The binder covers a patch of a Rhodococcus DUF3263 domain-containing protein where helices meet a loop. The helices present aliphatic side chains among aspartates and arginines, and the loop adds a proline and a phenylalanine. The binder is a helical miniprotein of 65 residues. All structures and binding outcomes here are computed, not measured.

Target sequence: MTEKLGDALIDFALRWAPFGGPNDDDLLVEFGMTSRTYYNRLARALRVRPPAEVGEDIHRALLALCYRPHTTSYESEPSHMT

Starting binder: MNPSEKISERRMRELQRRMRELYRGPGGISLEKWRELSRLYFRLREATGEDAERLYREFRAIAEA

This is the structural model for those sequences.
């Protein structure tokens, strides 16, 4: 069932992407997932699809969302010093 | 606007606010309209010059329809 789950992850991401992505509470309610799990699965779902399926601009924006540093609602601070 | 100049951050935040209002407003917004506004929004973040102004007007026209 990964294809149908992947579609749901993408649709939810699109809903929130203009605002920087869904928050952790919404991910927990909607999918029972942490942010880390959600974005890992979202990235996988996007990579197995042709970009034209969701639209190339949207596909690129959602992948970028998956790869940027994510904050949880409260504890995420950039702490890596490289 | 200069050919390499992007839409200001203030104007982009106004478009975000408009999208939020449309999403939460009476009747909501269709998935198709939301996809189109989102596509335009993401293109606007990278567009410059006359392309940026054209996309801004297109966004506004669709948001009002």
């Amino acid at each position: 069932m990964t294809e149908k789950l992947g579609d749901a992850l993408i649709d939810f991401a699109l809903r929130w992407a203009p605002f920087g992505g869904p928050n952790d509470d919404d991910l927990l309610v909607e999918f029972g997932m942490t942010s880390r799990t959600y974005y890992n699965r979202l990235a996988r779902a996007l990579r197995v699809r042709p970009p034209a399926e969701v639209g190339e601009d949207i596909h690129r924006a959602l992948l970028a969302l998956c790869y940027r540093p994510h904050t949880t609602s409260y504890e995420s601070e950039p702490s890596h010093m490289t | 606007m200069n050919p390499s100049e992007k839409i200001s951050e203030r104007r982009m935040r106004e478009l975000q606010r408009r999208m939020r209002e449309l999403y939460r407003g009476p009747g909501g917004i269709s998935l198709e309209k939301w996809r189109e506004l989102s596509r335009l929004y993401f293109r606007l973040r990278e567009a410059t010059g006359e392309d940026a102004e054209r996309l801004y007007r297109e966004f506004r026209a669709i948001a009002e329809a």

Each trial makes substitutions in the reference, the best design so far, and is compared with it. Target residues are always marked as such, and all others are the binder's.

Trial 1 pairs R35Y with Y41W, and the prediction is strongly unfavorable. In the reference, Arg35 forms a salt bridge with target Asp11 and rests on target Leu14, while Tyr41 lies against target Pro18. Tyrosine cannot replace the charge, and tryptophan may crowd the proline. The variant has no reliable modelled placement, so both explanations are inferences.

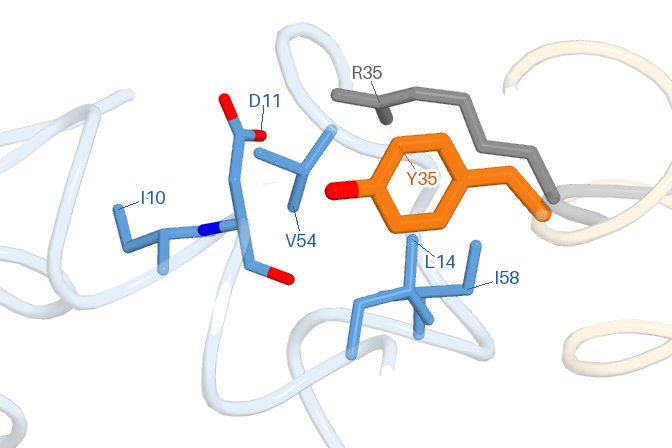
R35Y overlaid on the reference pose near target Asp11, Leu14 and Ile58, with the old side chain gray, the new one orange and target residues blue. Here and below, any dashes link polar atoms that lie close in one sampled model; a bond that most other predictions lack is treated as absent in the text.

In trial 2, the binder carrying S38D and R39L falls far short of the reference in predicted binding. Ser38 only grazes target Leu14 and Pro18, and Arg39 lies along target Asp57 and Ile58. No convincing complex emerges. Aspartate may be costly to bury beside nonpolar side chains, and leucine removes a positive charge near an acidic one.

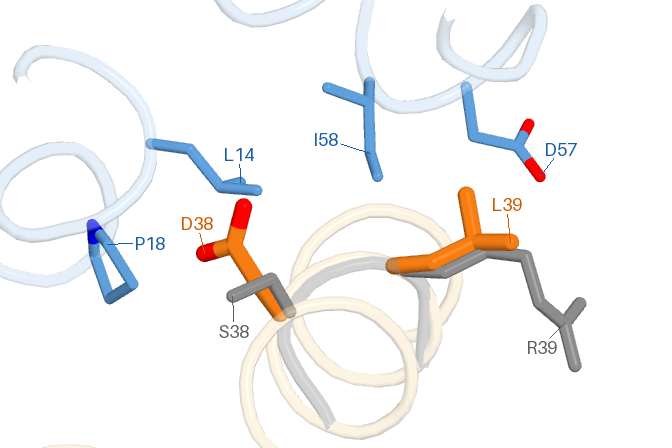
S38D and R39L overlaid on the reference pose, with target Leu14, Pro18, Asp57 and Ile58.

Trial 3 makes R35P and Y41L, and predicted affinity drops steeply, leaving the binding geometry uncertain. Proline gives up the salt bridge to target Asp11 and, lacking a backbone amide hydrogen, may disturb the binder's second helix. Leucine also takes away the aromatic face that meets target Pro18.

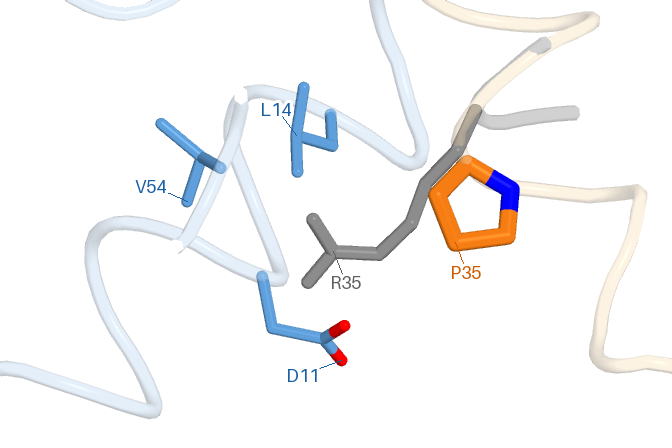
R35P with target Asp11, Leu14 and Val54.

Trial 4 introduces Y41K and E46F, and the computed consequence for complex formation is a large loss. A flexible, charged lysine replaces the ring against target Pro18. Glu46 has no stable partner in the reference, and the variant cannot be placed with confidence, so the contacts do not show what Phe46 contributes.

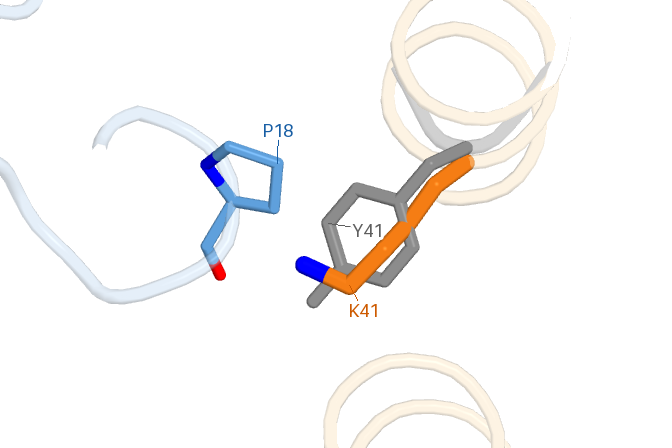
Y41K overlaid on the reference pose beside target Pro18.

Trial 5 combines W34D, Y41I and F42Q, which are expected to come out behind the reference. Trp34 hydrogen-bonds to the backbone of target Leu14 and contacts target Leu14, Arg15 and Phe19. Tyr41 meets target Pro18, and Phe42 covers target Ala17, Pro18 and Ala61. Removing these rings probably strips away much of the nonpolar contact, though no dependable arrangement is available to confirm it.

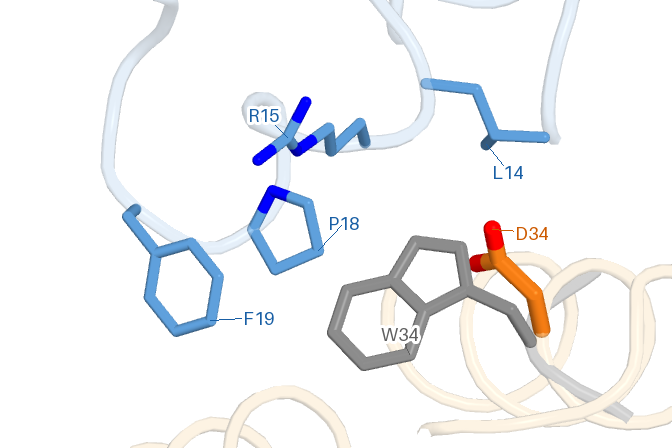
W34D overlaid on the reference pose, with target Leu14, Arg15, Pro18 and Phe19.

Trial 6 checks Q16N, R20M and Y23F: modelled affinity is sharply down. In the reference's first helix, Gln16 hydrogen-bonds to the backbone of target Pro18, Gln16 and Arg20 lean on target Phe19, and Tyr23 hydrogen-bonds to target Arg15. Asparagine may be too short to reach, and phenylalanine lacks the hydroxyl. The new contacts are unresolved, and no single substitution can be blamed.

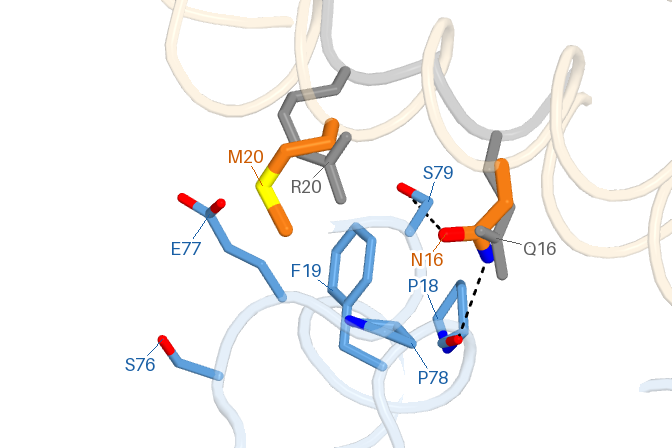
Q16N and R20M with target Pro18, Phe19 and Ser76 through Ser79.

Trial 7 pairs Q16R with S38A, and the prediction is strongly favorable. Arg16 stays against target Phe19 but loses glutamine's hydrogen bond to the backbone of target Pro18. Ala38 brushes target Leu14 and no longer reaches target Pro18, while Arg43 loses its salt bridge with target Asp57.

These contacts do not explain the gain. Arginine can interact well with an aromatic ring, and alanine suits both a helix and nonpolar surroundings better than serine, so either might help. This variant becomes the reference.

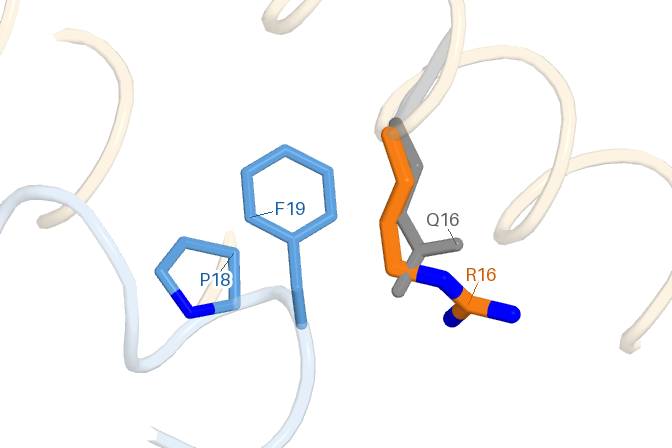
Q16R with target Pro18 and Phe19.

In trial 8, the binder carrying A38S and F42S substantially underperforms the reference in predicted binding. It adopts a different pose, with the restored Ser38 against target Pro18 and Phe19. Where Phe42 covers target Ala17, Pro18 and Ala61, Ser42 only skims the proline. The ring may help hold the binder in position, although the reversion at 38 could share responsibility.

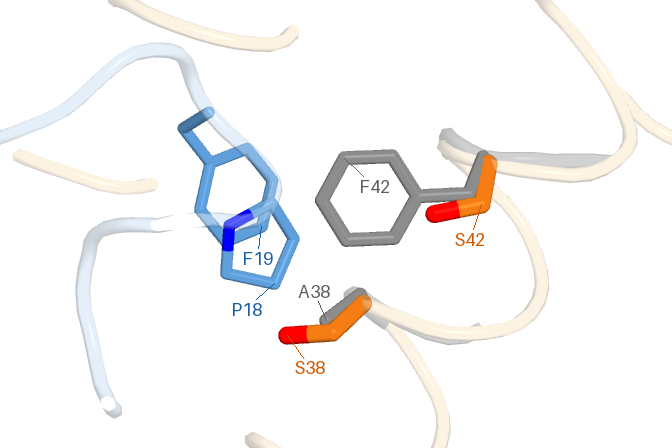
A38S and F42S near target Pro18 and Phe19, with the reference binder overlaid on the new pose.

Trial 9 makes Y23F, L31Y and F42M, and predicted affinity falls a long way, with no trustworthy pose. In the reference, Tyr23 rests on target Arg15, and Leu31 lightly touches target Asp11 and Leu14. Methionine keeps position 42 nonpolar but may fit target Ala17, Pro18 and Ala61 less well than a flat ring. The lost hydroxyl at 23 or the added bulk at 31 could also matter.

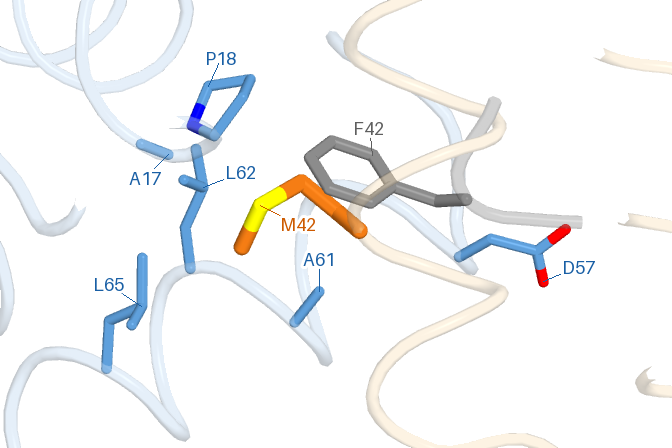
F42M with target Ala17, Pro18, Asp57 and Ala61.

Trial 10 introduces R16L and R35F, for a large computed loss in complex formation. Arg16 contacts target Phe19. Arg35 pairs with target Asp11, lies across target Leu14 and Ile58, and hydrogen-bonds to the backbone of target Val54. The variant's placement is uncertain, but neither replacement can make polar side-chain contacts, and a rigid ring may fit poorly at 35.

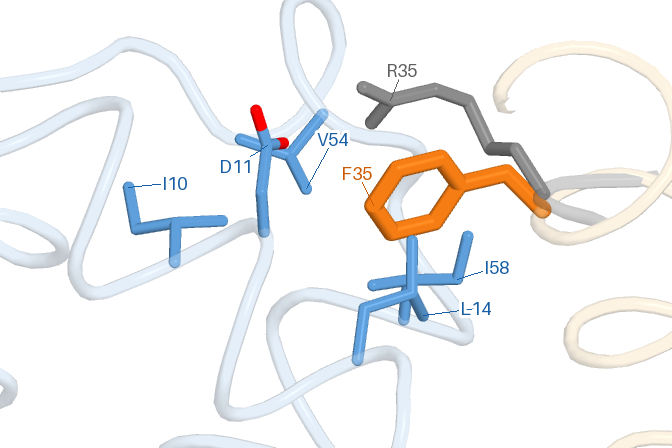
R35F overlaid on the reference pose, with target Asp11, Leu14, Val54 and Ile58.

Trial 11 combines L31R and R45Q, which are expected to come out ahead of the reference. Arg31 turns leucine's glancing contact with target Asp11 into a salt bridge. Gln45 gives up arginine's faint touch on target Ala61, and Phe42 gains contact with target Leu14 and Ile58. The new charge pair is a plausible cause, though it is not tested alone. Both substitutions are carried forward.

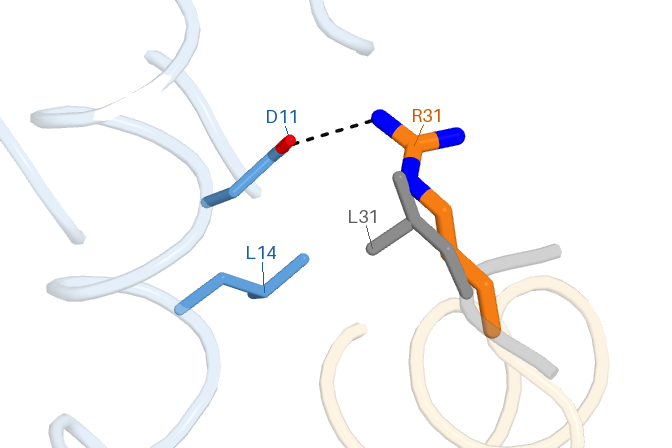
L31R with target Asp11 and Leu14.

Trial 12 checks R31A and R35M: modelled affinity is far lower. Ala31 loses the salt bridge. Met35 touches target Asp11 and Leu14, but lacks arginine's contacts with target Ile58 and the backbone of target Val54. The binder shifts, moving Trp34's hydrogen bond from the backbone of target Leu14 to that of target Arg15. Tyr23 also leaves target Arg15, and Arg39 leaves target Asp57. A positive charge near target Asp11 may help keep the interface aligned.

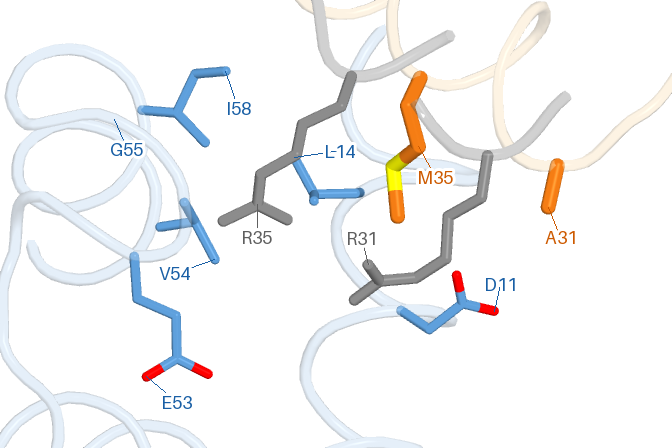
R31A and R35M with target Asp11, Leu14, Val54 and Ile58.

Trial 13 pairs Y23E with Y41F, and the prediction is unfavorable. Glu23 trades tyrosine's packing against target Arg15 for a salt bridge, Phe41 keeps the contact with target Pro18, and Arg16 gains a hydrogen bond to that proline's backbone. The contacts give no clear reason for the decline. An exposed charge pair may be worth less than the ring it replaces, or the Tyr41 hydroxyl may be useful.

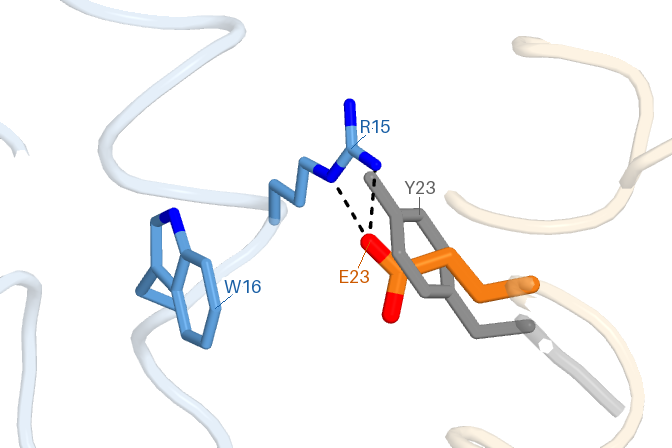
Y23E with target Arg15 and Trp16.

In trial 14, the binder carrying A38G and F42Y trails the reference by a wide margin in predicted binding, and finds no well-defined position. Ala38 sits against target Leu14, and Phe42 is surrounded by target Leu14, Ala17, Pro18, Ile58 and Ala61. Glycine removes a contacting methyl group and tends to loosen helices, while tyrosine may push a hydroxyl into a nonpolar site.

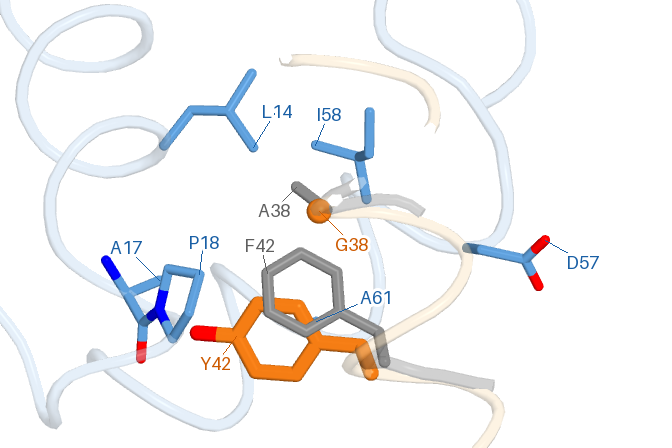
A38G and F42Y overlaid on the reference pose, with target Leu14, Ala17, Pro18, Ile58 and Ala61.

Trial 15 makes Y23P and R35L, and predicted affinity goes down sharply. Proline removes the ring from target Arg15 and may distort the first helix. Leucine cannot keep Arg35's hydrogen bond to the backbone of target Val54, although it is chemically compatible with target Leu14 and Ile58. The modelled complex is too uncertain to separate these effects.

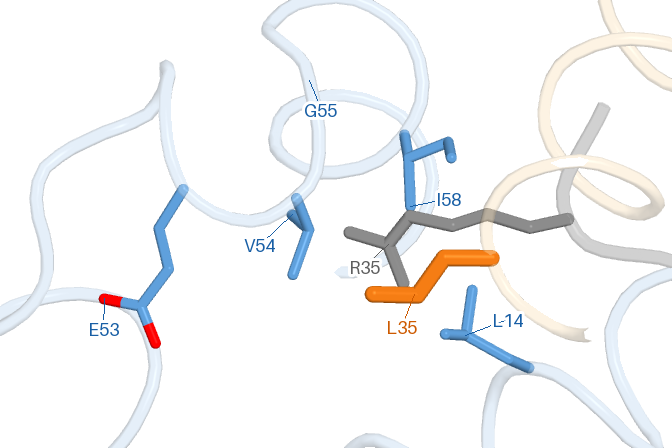
R35L with target Leu14, Val54 and Ile58.

Trial 16 combines R35L, A38L and E64A, which are expected to finish ahead of the reference. Leu35 loses the hydrogen bond to target Val54 but stays on target Leu14 and Ile58. Leu38 extends alanine's contact with target Leu14 to target Pro18 and Ile58. Position 64, in the third helix, has no lasting target contact before or after. Elsewhere, Arg16 gains target Pro18, Trp34 loses target Phe19, and Phe42 loses target Leu14 and Pro18.

The leucines plausibly cover the nonpolar patch more fully while Arg31 supplies the charge, though no substitution is isolated. Since Leu35 is tolerated here, proline is the likelier cause of the loss in trial 15. All three substitutions are kept.

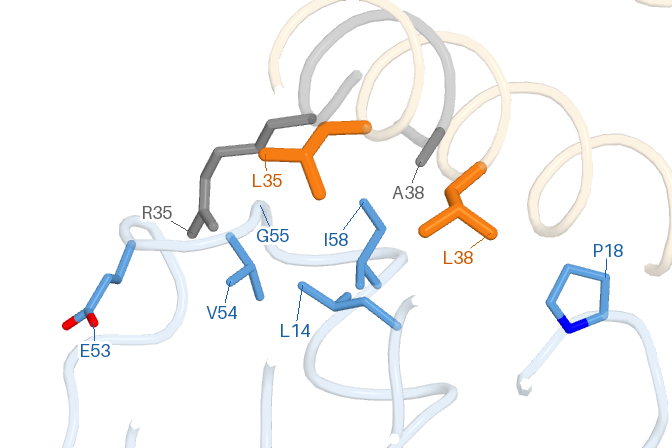
R35L and A38L with target Leu14, Pro18, Val54 and Ile58.

The best design overall is the trial 16 variant, which differs from the start by Q16R, L31R, R35L, S38L, R45Q and E64A. It is predicted to bind far better than the starting binder, with a confidently modelled interface.

Final binder: MNPSEKISERRMRELRRRMRELYRGPGGISREKWLELLRLYFRLQEATGEDAERLYREFRAIAAA

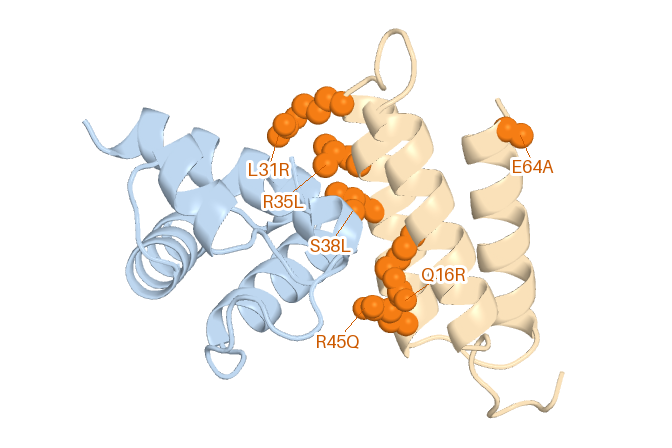
The final complex, with the target pale blue, the binder pale orange and side chains that differ from the start as orange spheres.

The predictions favor a binder that lays a nonpolar helical face across target Leu14, Ala17, Pro18, Ile58 and Ala61. Leucines at 35 and 38 and phenylalanine at 42 form its center, flanked by Tyr41 on target Pro18 and by Trp34, which hydrogen-bonds to the backbone of target Leu14. From the first helix, the long side chains of Arg16, Met19 and Arg20 cover target Pro18 and Phe19, and Tyr23 rests on target Arg15.

At the rim, they favor a positive charge beside target Asp11, supplied by Arg31. Arg39 and Arg43 lie against target Asp57, and Glu46 pairs with target Arg60. Arg24 sits close to the like charge of target Arg15, a possible weakness that remains untested.

Because substitutions are always made in groups, the cautions are inferences. The predictions disfavor variants that put proline or glycine in the contacting helices, place aspartate at 38 or an aromatic ring at 35, leave target Asp11 without a positive partner, or replace the aromatic residues at 23, 34, 41 and 42, even with close relatives.